# Designing a minibinder against a fungal SUI1 domain

A helical phenylalanine marks this site on the target, a SUI1 domain-containing protein from Agaricomycetes. Around it lie leucines, tyrosines and several charged side chains. The starting binder, 69 residues long, lays two helices across this surface. All structures here are predicted, and every binding outcome is computed from them rather than measured.

Target sequence: MSLQNLNPSVDPFADEGDLDLDDTTKNVGSTAEYLHIRIQQRNGRKTLTTLQGLPKQYDPKKLLKAFKKEFACNGTLVDDDKLGQVIQLQGDQRAKISAFLIENGLEKSTIKVHGF

Starting binder: QKSGWWDRLRERAKEGRKRLREIRKAAGGKMTIKENIIIALQFMQEALDAAEKEEEAEKEAEKKKKKKQ

Each design makes substitutions in the working design, meaning the best binder so far, and is compared with it. Substituted positions always belong to the binder, and the residues they touch belong to the target.

## The hydrophobic surface and its rim

What happens with L20M and L48K, when Leu20 rests against the target's Gly105 and Leu48 against its Leu63?

Result: The pair is predicted to impair binding severely. The binder cannot be placed reliably, so there are no new contacts to read. A charge beside the nonpolar target Leu63 is a plausible cause, though the methionine may contribute.

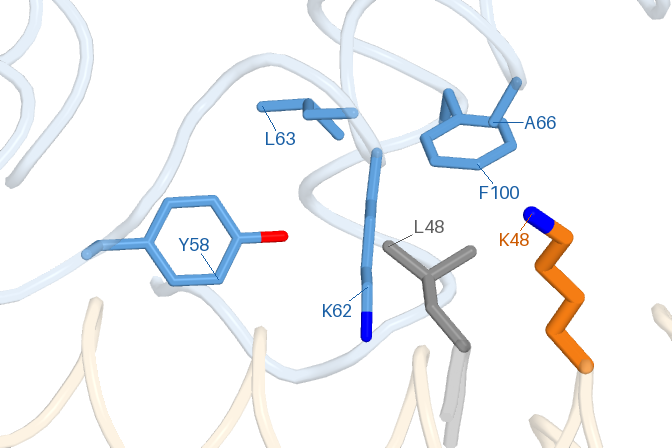
L48K, with the old side chain gray, the new one orange, and target residues including Lys62, Leu63 and Phe100 blue. Only one of the repeated predictions is pictured each time, with dashes for its possible hydrogen bonds; the discussion ignores those that don't recur across predictions.

How do A13K and I38V fare, where Ala13 touches target Asn104 and Ile38 touches Pro55?

Result: They are predicted to impair binding. Lys13 keeps the contact and adds a salt bridge to Glu103, while Val38 only grazes Pro55 and binder Asn36 leaves target Thr110. The salt bridge may not repay the cost of accommodating a long side chain.

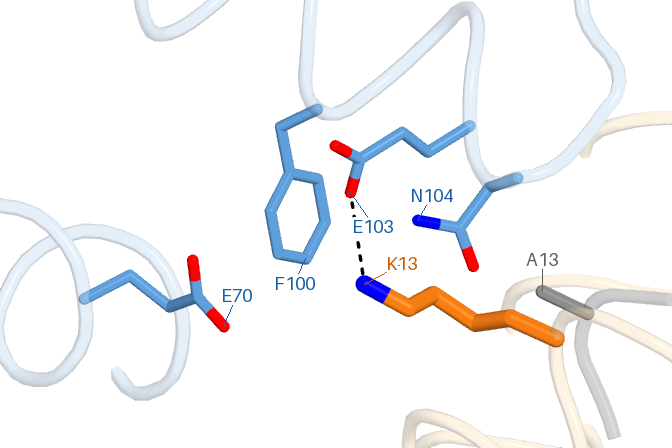
A13K beside target Phe100, Glu103 and Asn104.

What follows from W6S, Q42R and F43Y? Trp6 leans on target Glu70, while Gln42 and Phe43 have no steady partner.

Result: This design is predicted to improve binding and becomes the working design. Ser6 hydrogen-bonds to Glu70, and Arg42 and Tyr43 make no lasting contact. A hydroxyl probably suits a carboxylate better than a bulky ring does, but its share of the gain is not isolated.

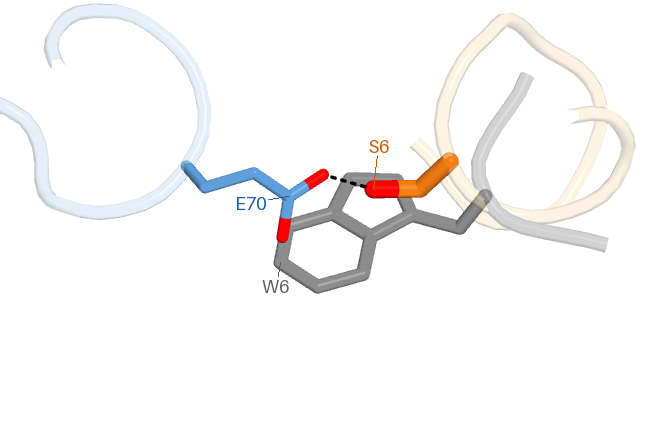
W6S beside target Glu70.

What about A13V and I37E? Ala13 meets target Asn104, and Ile37 sits among Tyr34, Leu35, Leu106 and Thr110.

Result: Predicted binding is impaired. Val13 reaches Glu103 as well as Asn104, but Glu37 merely brushes Glu33 and Leu35. The likely cost is putting a carboxylate where isoleucine fills a largely nonpolar pocket.

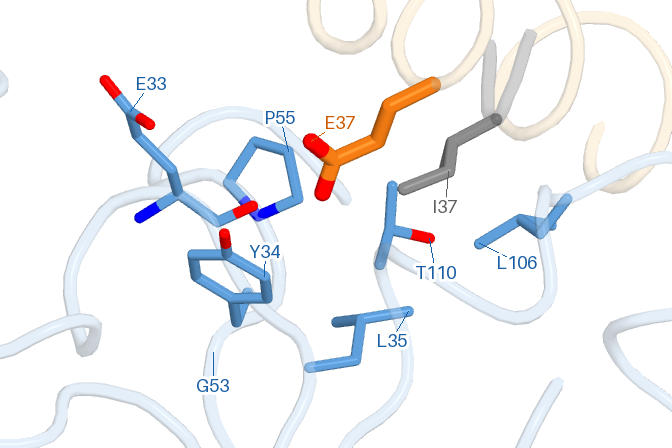
I37E among target Tyr34, Leu35, Leu106 and Thr110.

## Around the target's Lys62 helix and Gly105 loop

What do R24K, K34R and L48W do? Arg24 hydrogen-bonds to the target's Gly105 backbone and pairs with Glu107, Lys34 grazes Glu33, and Leu48 lies against Lys62 and Leu63.

Result: Together they are predicted to impair binding greatly. Lys24 keeps only the salt bridge, and Trp48 trades Leu63 for Lys65 and Ala66. Binder Gln45 also loses its hydrogen bond to target Tyr58. These losses seem to outweigh Arg34's new backbone bonds to Ala32, Glu33 and Gly53.

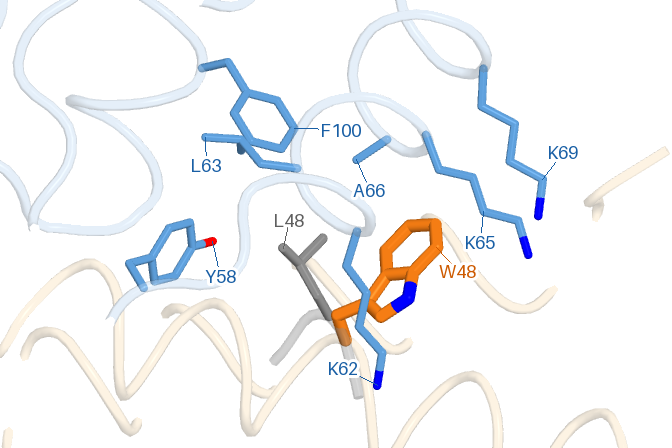
L48W near target Lys62, Leu63, Lys65 and Ala66.

How does the binder respond to L20K and I38L, given that Leu20 covers target Gly105 and Ile38 meets Pro55?

Result: A large impairment of binding is predicted. Leu38 still meets Pro55. Lys20 bonds to the Gly105 backbone and pairs with Glu107, while binder Arg24 and Asn36 lose their respective hydrogen bonds to those residues. The lysine may be competing for partners that are already well served.

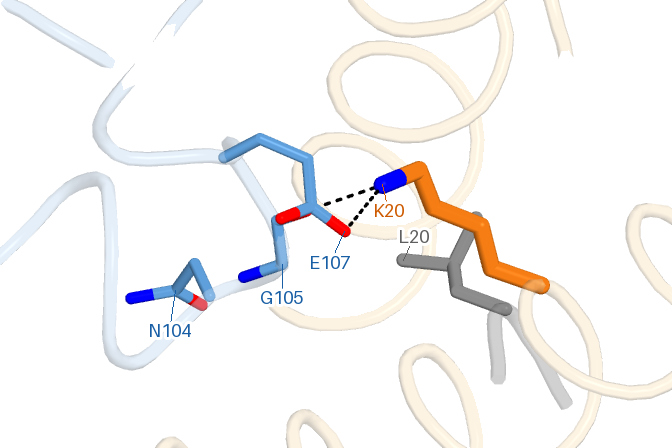
L20K beside target Asn104, Gly105 and Glu107.

What comes of K34Y, L48W and E52W? Lys34 skims target Glu33, Leu48 touches Lys62 and Leu63, and Glu52 forms salt bridges with Lys62 and Lys65.

Result: The combination is predicted to impair binding sharply. Tyr34 finds Pro55 and Trp48 extends to Ala66 and Phe100, but Trp52 lies against Lys65 without the salt bridges, and binder Met44 loses target Leu63. Crowding and lost charge pairing are both plausible causes.

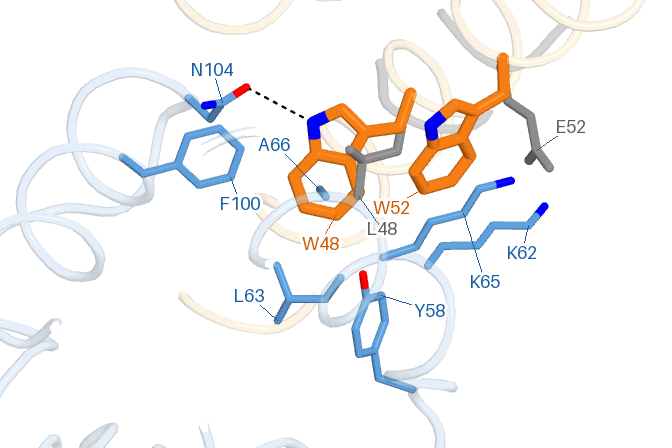
L48W and E52W near target Lys62, Leu63, Lys65 and Phe100.

## The target's Ala66 and Phe100 face

What is the effect of W5F and E46R, where Trp5 covers target Ala66, Lys69 and Glu70, and Glu46 has no steady contact?

Result: The substitutions are predicted to improve binding, and both are carried forward. Phe5 touches the same residues and Arg46 has no steady partner in this structure, so the contacts do not explain the gain.

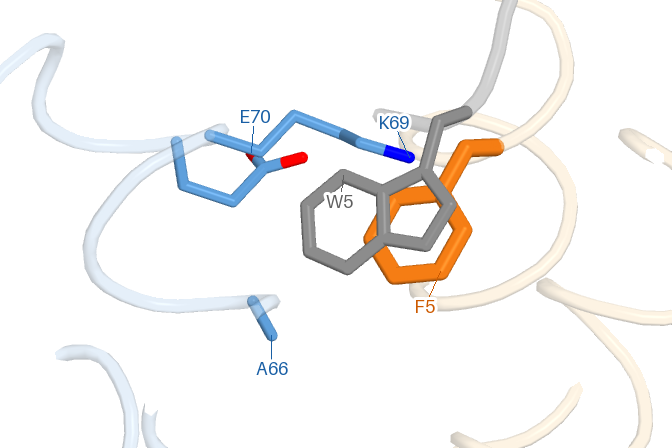
W5F against target Ala66, Lys69 and Glu70.

What happens with L9F and K34V, when Leu9 rests on target Phe100 and Lys34 only skirts Glu33?

Result: Binding is predicted to be much impaired. Phe9 touches Phe100 and Asn104, and Val34 grazes Val28 and Glu33. The binder shifts, and its Ala13 loses target Asn104, suggesting that the larger ring may not fit the original arrangement.

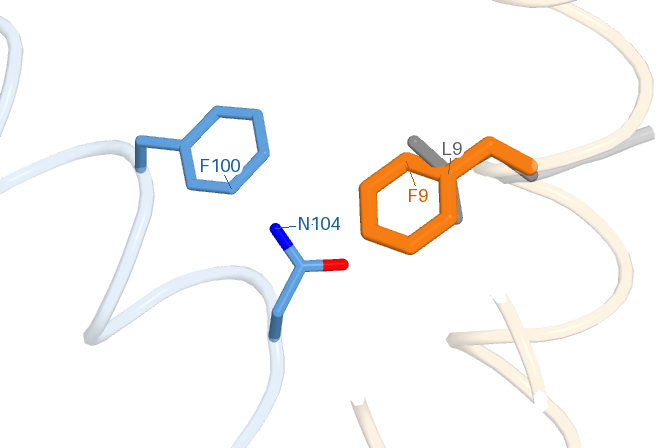
L9F near target Phe100 and Asn104, with the old binder laid onto the new pose.

How do R17H and M44Y fare? Arg17 lies along target Glu103 and bonds to its backbone, while Met44 nestles among Leu63, Leu101 and Asn104.

Result: They are predicted to impair binding heavily. His17 keeps the backbone bond, but Tyr44 exchanges Leu101 for Phe100 and the binder moves, its Leu41 losing target Leu54. A rigid ring probably cannot follow the recess as flexible methionine does, although the histidine may share the blame.

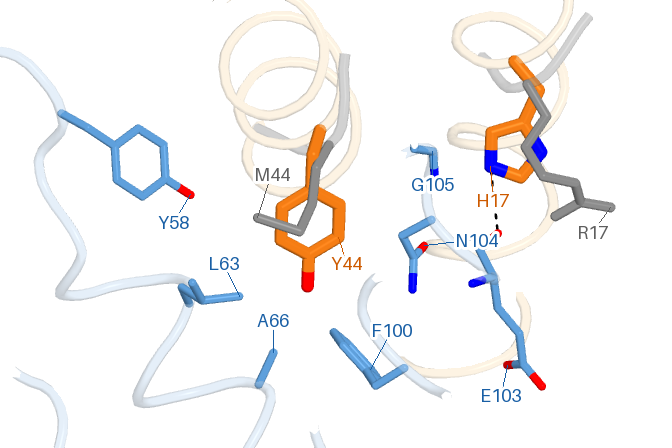
M44Y and R17H near target Leu63, Phe100, Glu103 and Asn104.

## The target's N-terminal stretch and the adjoining core

What about K34A and E54A, where Lys34 lightly touches target Glu33 and Glu54 has no steady partner?

Result: This pair is predicted to improve binding and joins the working design. Ala34 only brushes Val28 and Thr31, and Ala54 stays free. Elsewhere, binder Arg19 pairs with target Asp18, and binder Met31 and Glu35 meet target Leu21 and Thr25. Removing the long lysine may let this stretch settle closer, though neither substitution is tested alone.

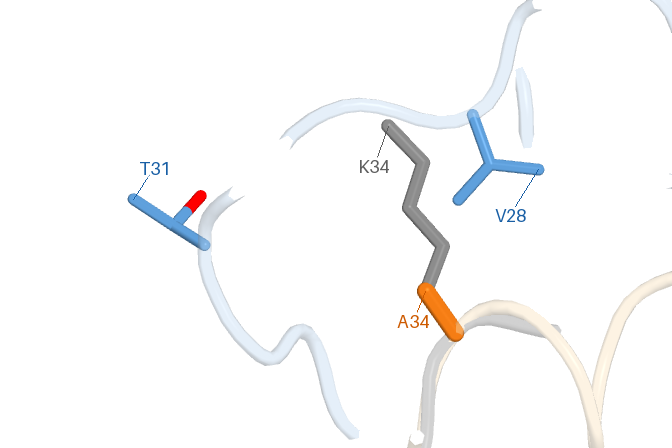
K34A near target Val28 and Thr31, with the old binder laid onto the new pose.

What do I23M, N36H and M44L do? Ile23 grazes target Leu19, Asn36 bonds to Glu107 and touches Thr110, and Met44 contacts Leu63, Leu101 and Asn104.

Result: The prediction is greatly impaired binding. Met23 settles against Leu19, but His36 touches Glu107 without the hydrogen bond, and Leu44 retains only Asn104. Binder Arg24 also loses its bond to target Gly105. A less filled core and a loosened polar network probably both matter.

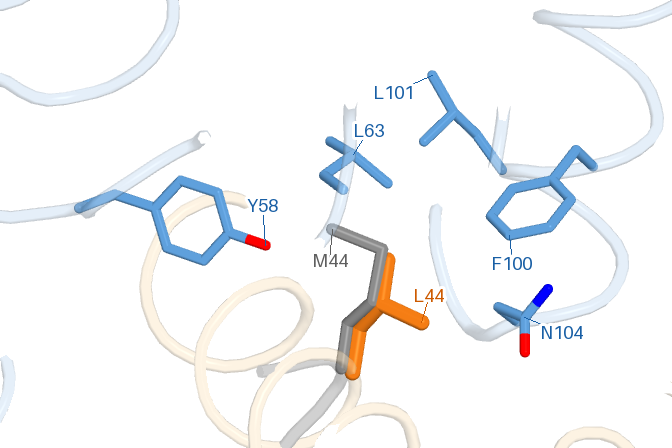
M44L among target Leu63, Leu101 and Asn104.

What follows from F5W, R12Y and R46E? Phe5 touches target Ala66 and Lys69, and Arg12 pairs with Glu16. Arg46 now lies against Asp15 and Glu16 and bonds to the backbone of Asp15 and Gly17.

Result: These substitutions are predicted to impair binding. Trp5 adds Glu70, but Tyr12 and Glu46 have no steady partners, and binder Arg19, Met31 and Glu35 lose their N-terminal contacts. Glutamate at position 46 plausibly repels this acidic stretch of the target.

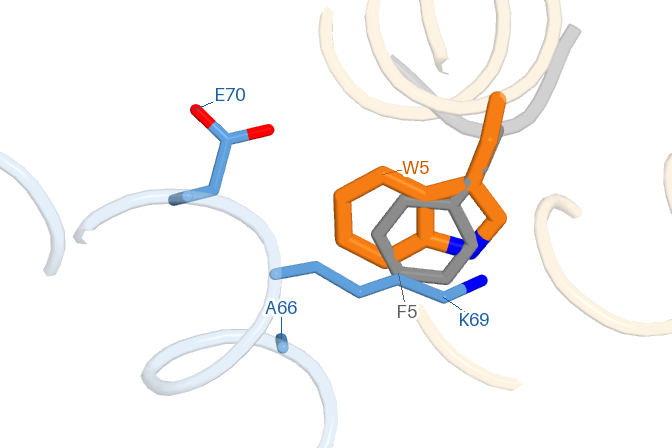
F5W beside target Ala66, Lys69 and Glu70.

How does the binder take E15K, I38D and I39L? Glu15 has no steady contact, Ile38 touches target Thr24, Thr25, Val28 and Pro55, and Ile39 touches Leu19, Leu21 and Thr24.

Result: Predicted binding is essentially unchanged, and the working design stays. Asp38 hydrogen-bonds to Gln57, while Lys15 and Leu39 hold no partner. The lost nonpolar contacts may contribute little, or the new bond and altered charges may offset them.

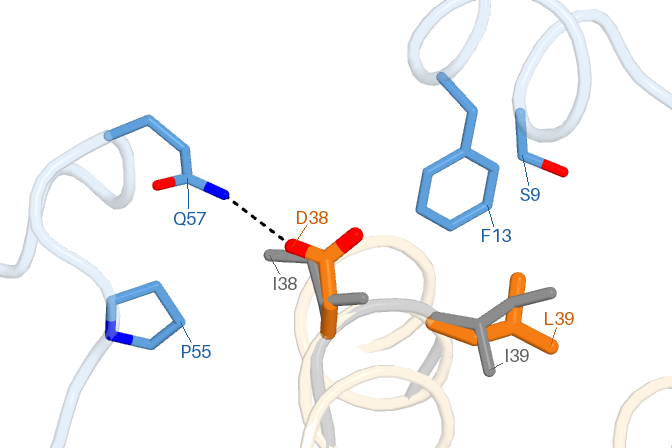
I38D and I39L with target Phe13, Pro55 and Gln57, the old binder laid onto the new pose.

What comes of S6L, E35F and I37Q? Ser6 bonds to target Glu70, Glu35 touches Thr25, and Ile37 fills the pocket of Tyr34, Leu35, Leu106 and Thr110.

Result: The design is predicted to impair binding. Leu6 lies against Lys69 and Glu70, Phe35 meets Thr24, and Gln37 gives up the pocket contacts for a backbone bond to Glu33. As with I37E, a polar side chain seems a poor replacement for isoleucine, even without a charge.

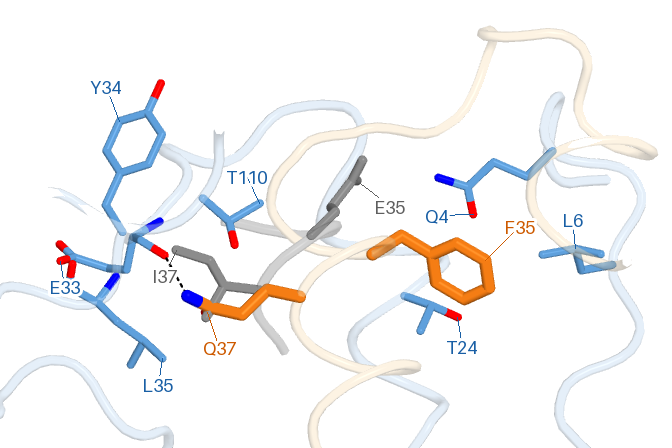
I37Q and E35F near target Thr24, Glu33, Tyr34 and Leu35.

What is the effect of R24Y, R42T and Y43M? Arg24 holds target Gly105 and Glu107, Arg42 touches Leu19 and Thr24, and Tyr43 rests on Leu19 and bonds to its backbone.

Result: They are predicted to impair binding severely. Tyr24 has no steady contact, and binder Asn36 loses its bond to target Glu107. Thr42 and Met43 still touch Leu19, and Met43 adds Phe13, but the backbone bond is gone. Losing Arg24's polar contacts is a likely cause, though not an isolated one.

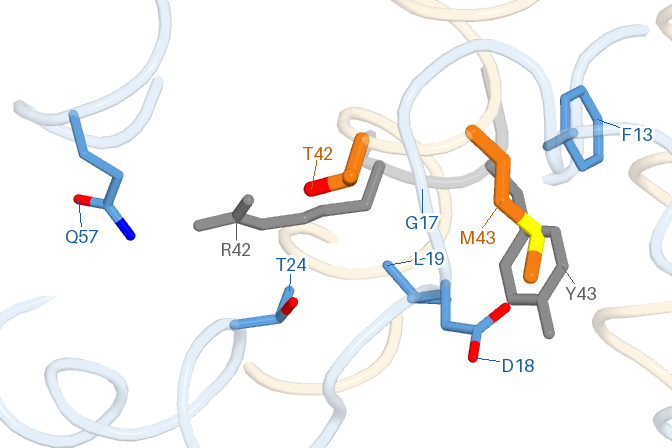
Y43M and R42T near target Phe13, Leu19 and Thr24.

## The rim at the target's Lys69 and Glu70

What happens with just F5W and R12Y, where Phe5 touches target Ala66 and Lys69 and Arg12 pairs with Glu16?

Result: Binding is predicted to stay about the same, so neither is kept. Trp5 adds Glu70 and Tyr12 meets Pro12. This design differs from the earlier F5W, R12Y and R46E design only by retaining binder Arg46, which points to R46E as the source of that loss.

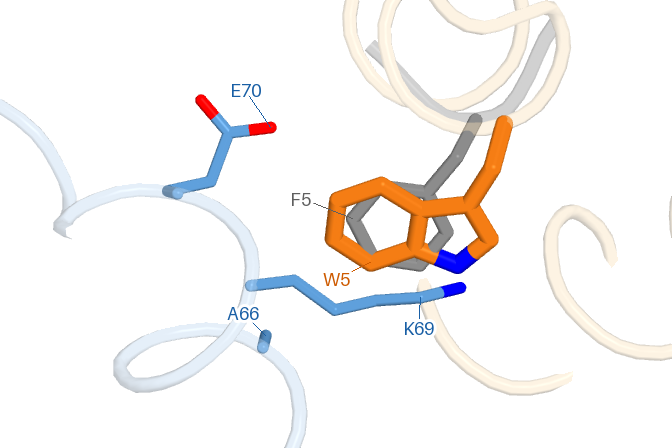
F5W against target Ala66, Lys69 and Glu70.

How do F5W and E35S fare, with Phe5 on target Ala66 and Lys69 and Glu35 on Thr25?

Result: No appreciable change in binding is predicted, and the working design stands. Trp5 again reaches Glu70, Ser35 only skims Leu21 and Thr25, and binder Ser6 loses its bond to target Glu70. Either ring appears acceptable at position 5, suggesting that the earlier gain from W5F and E46R owes more to the arginine.

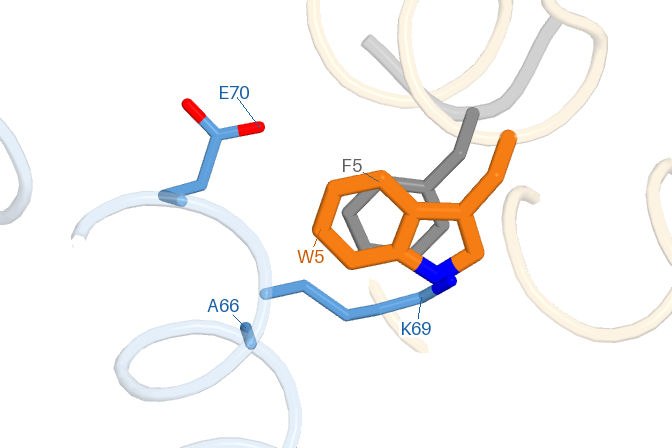
F5W near target Ala66, Lys69 and Glu70.

## The whole interface

The best design carries W5F, W6S, K34A, Q42R, F43Y, E46R and E54A. Together they are predicted to improve binding greatly over the start, and the modelled interface is a confident one.

Final binder: QKSGFSDRLRERAKEGRKRLREIRKAAGGKMTIAENIIIALRYMQRALDAAEKAEEAEKEAEKKKKKKQ

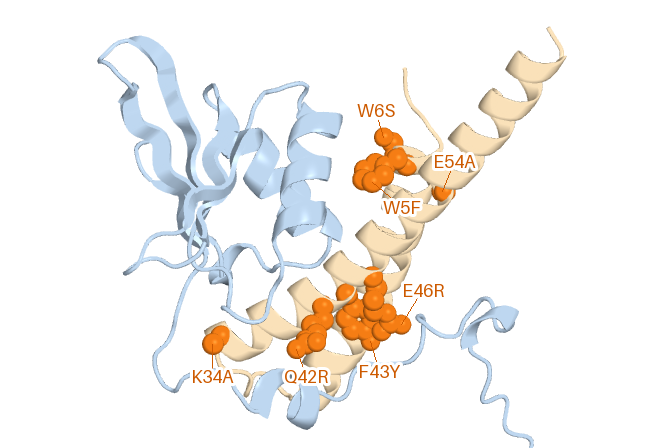
The final complex, with the target pale blue, the binder pale orange and side chains that differ from the start as orange spheres.

What does this target want from a binder? Since the substitutions come in groups, most lessons about single positions are inferences. The predictions favor a core of nonaromatic, hydrophobic side chains: binder Leu9 on target Phe100, Ile37 in the pocket by target Leu35 and Leu106, Leu41 against target Pro55 and Tyr58, and Met44 and Leu48 around target Leu63.

Around that core, they favor matched polar partners. Binder Arg24 and Asn36 hold the target's Gly105 to Glu107 loop, with binder Leu20 alongside. Binder Glu52 answers target Lys62 and Lys65, and binder Arg46 faces the acidic stretch around target Asp15. Small side chains at positions 6 and 34 accompany predicted gains, while position 5 accepts phenylalanine or tryptophan.

The predictions disfavor aromatic rings at positions 9, 44 and 48, polar residues at 37, an acid at 46, and replacement of binder Leu20, Arg24 or Met44. New contacts at the edge are not expected to help when they come at the expense of the core or of existing hydrogen bonds to the target's Gly105 loop.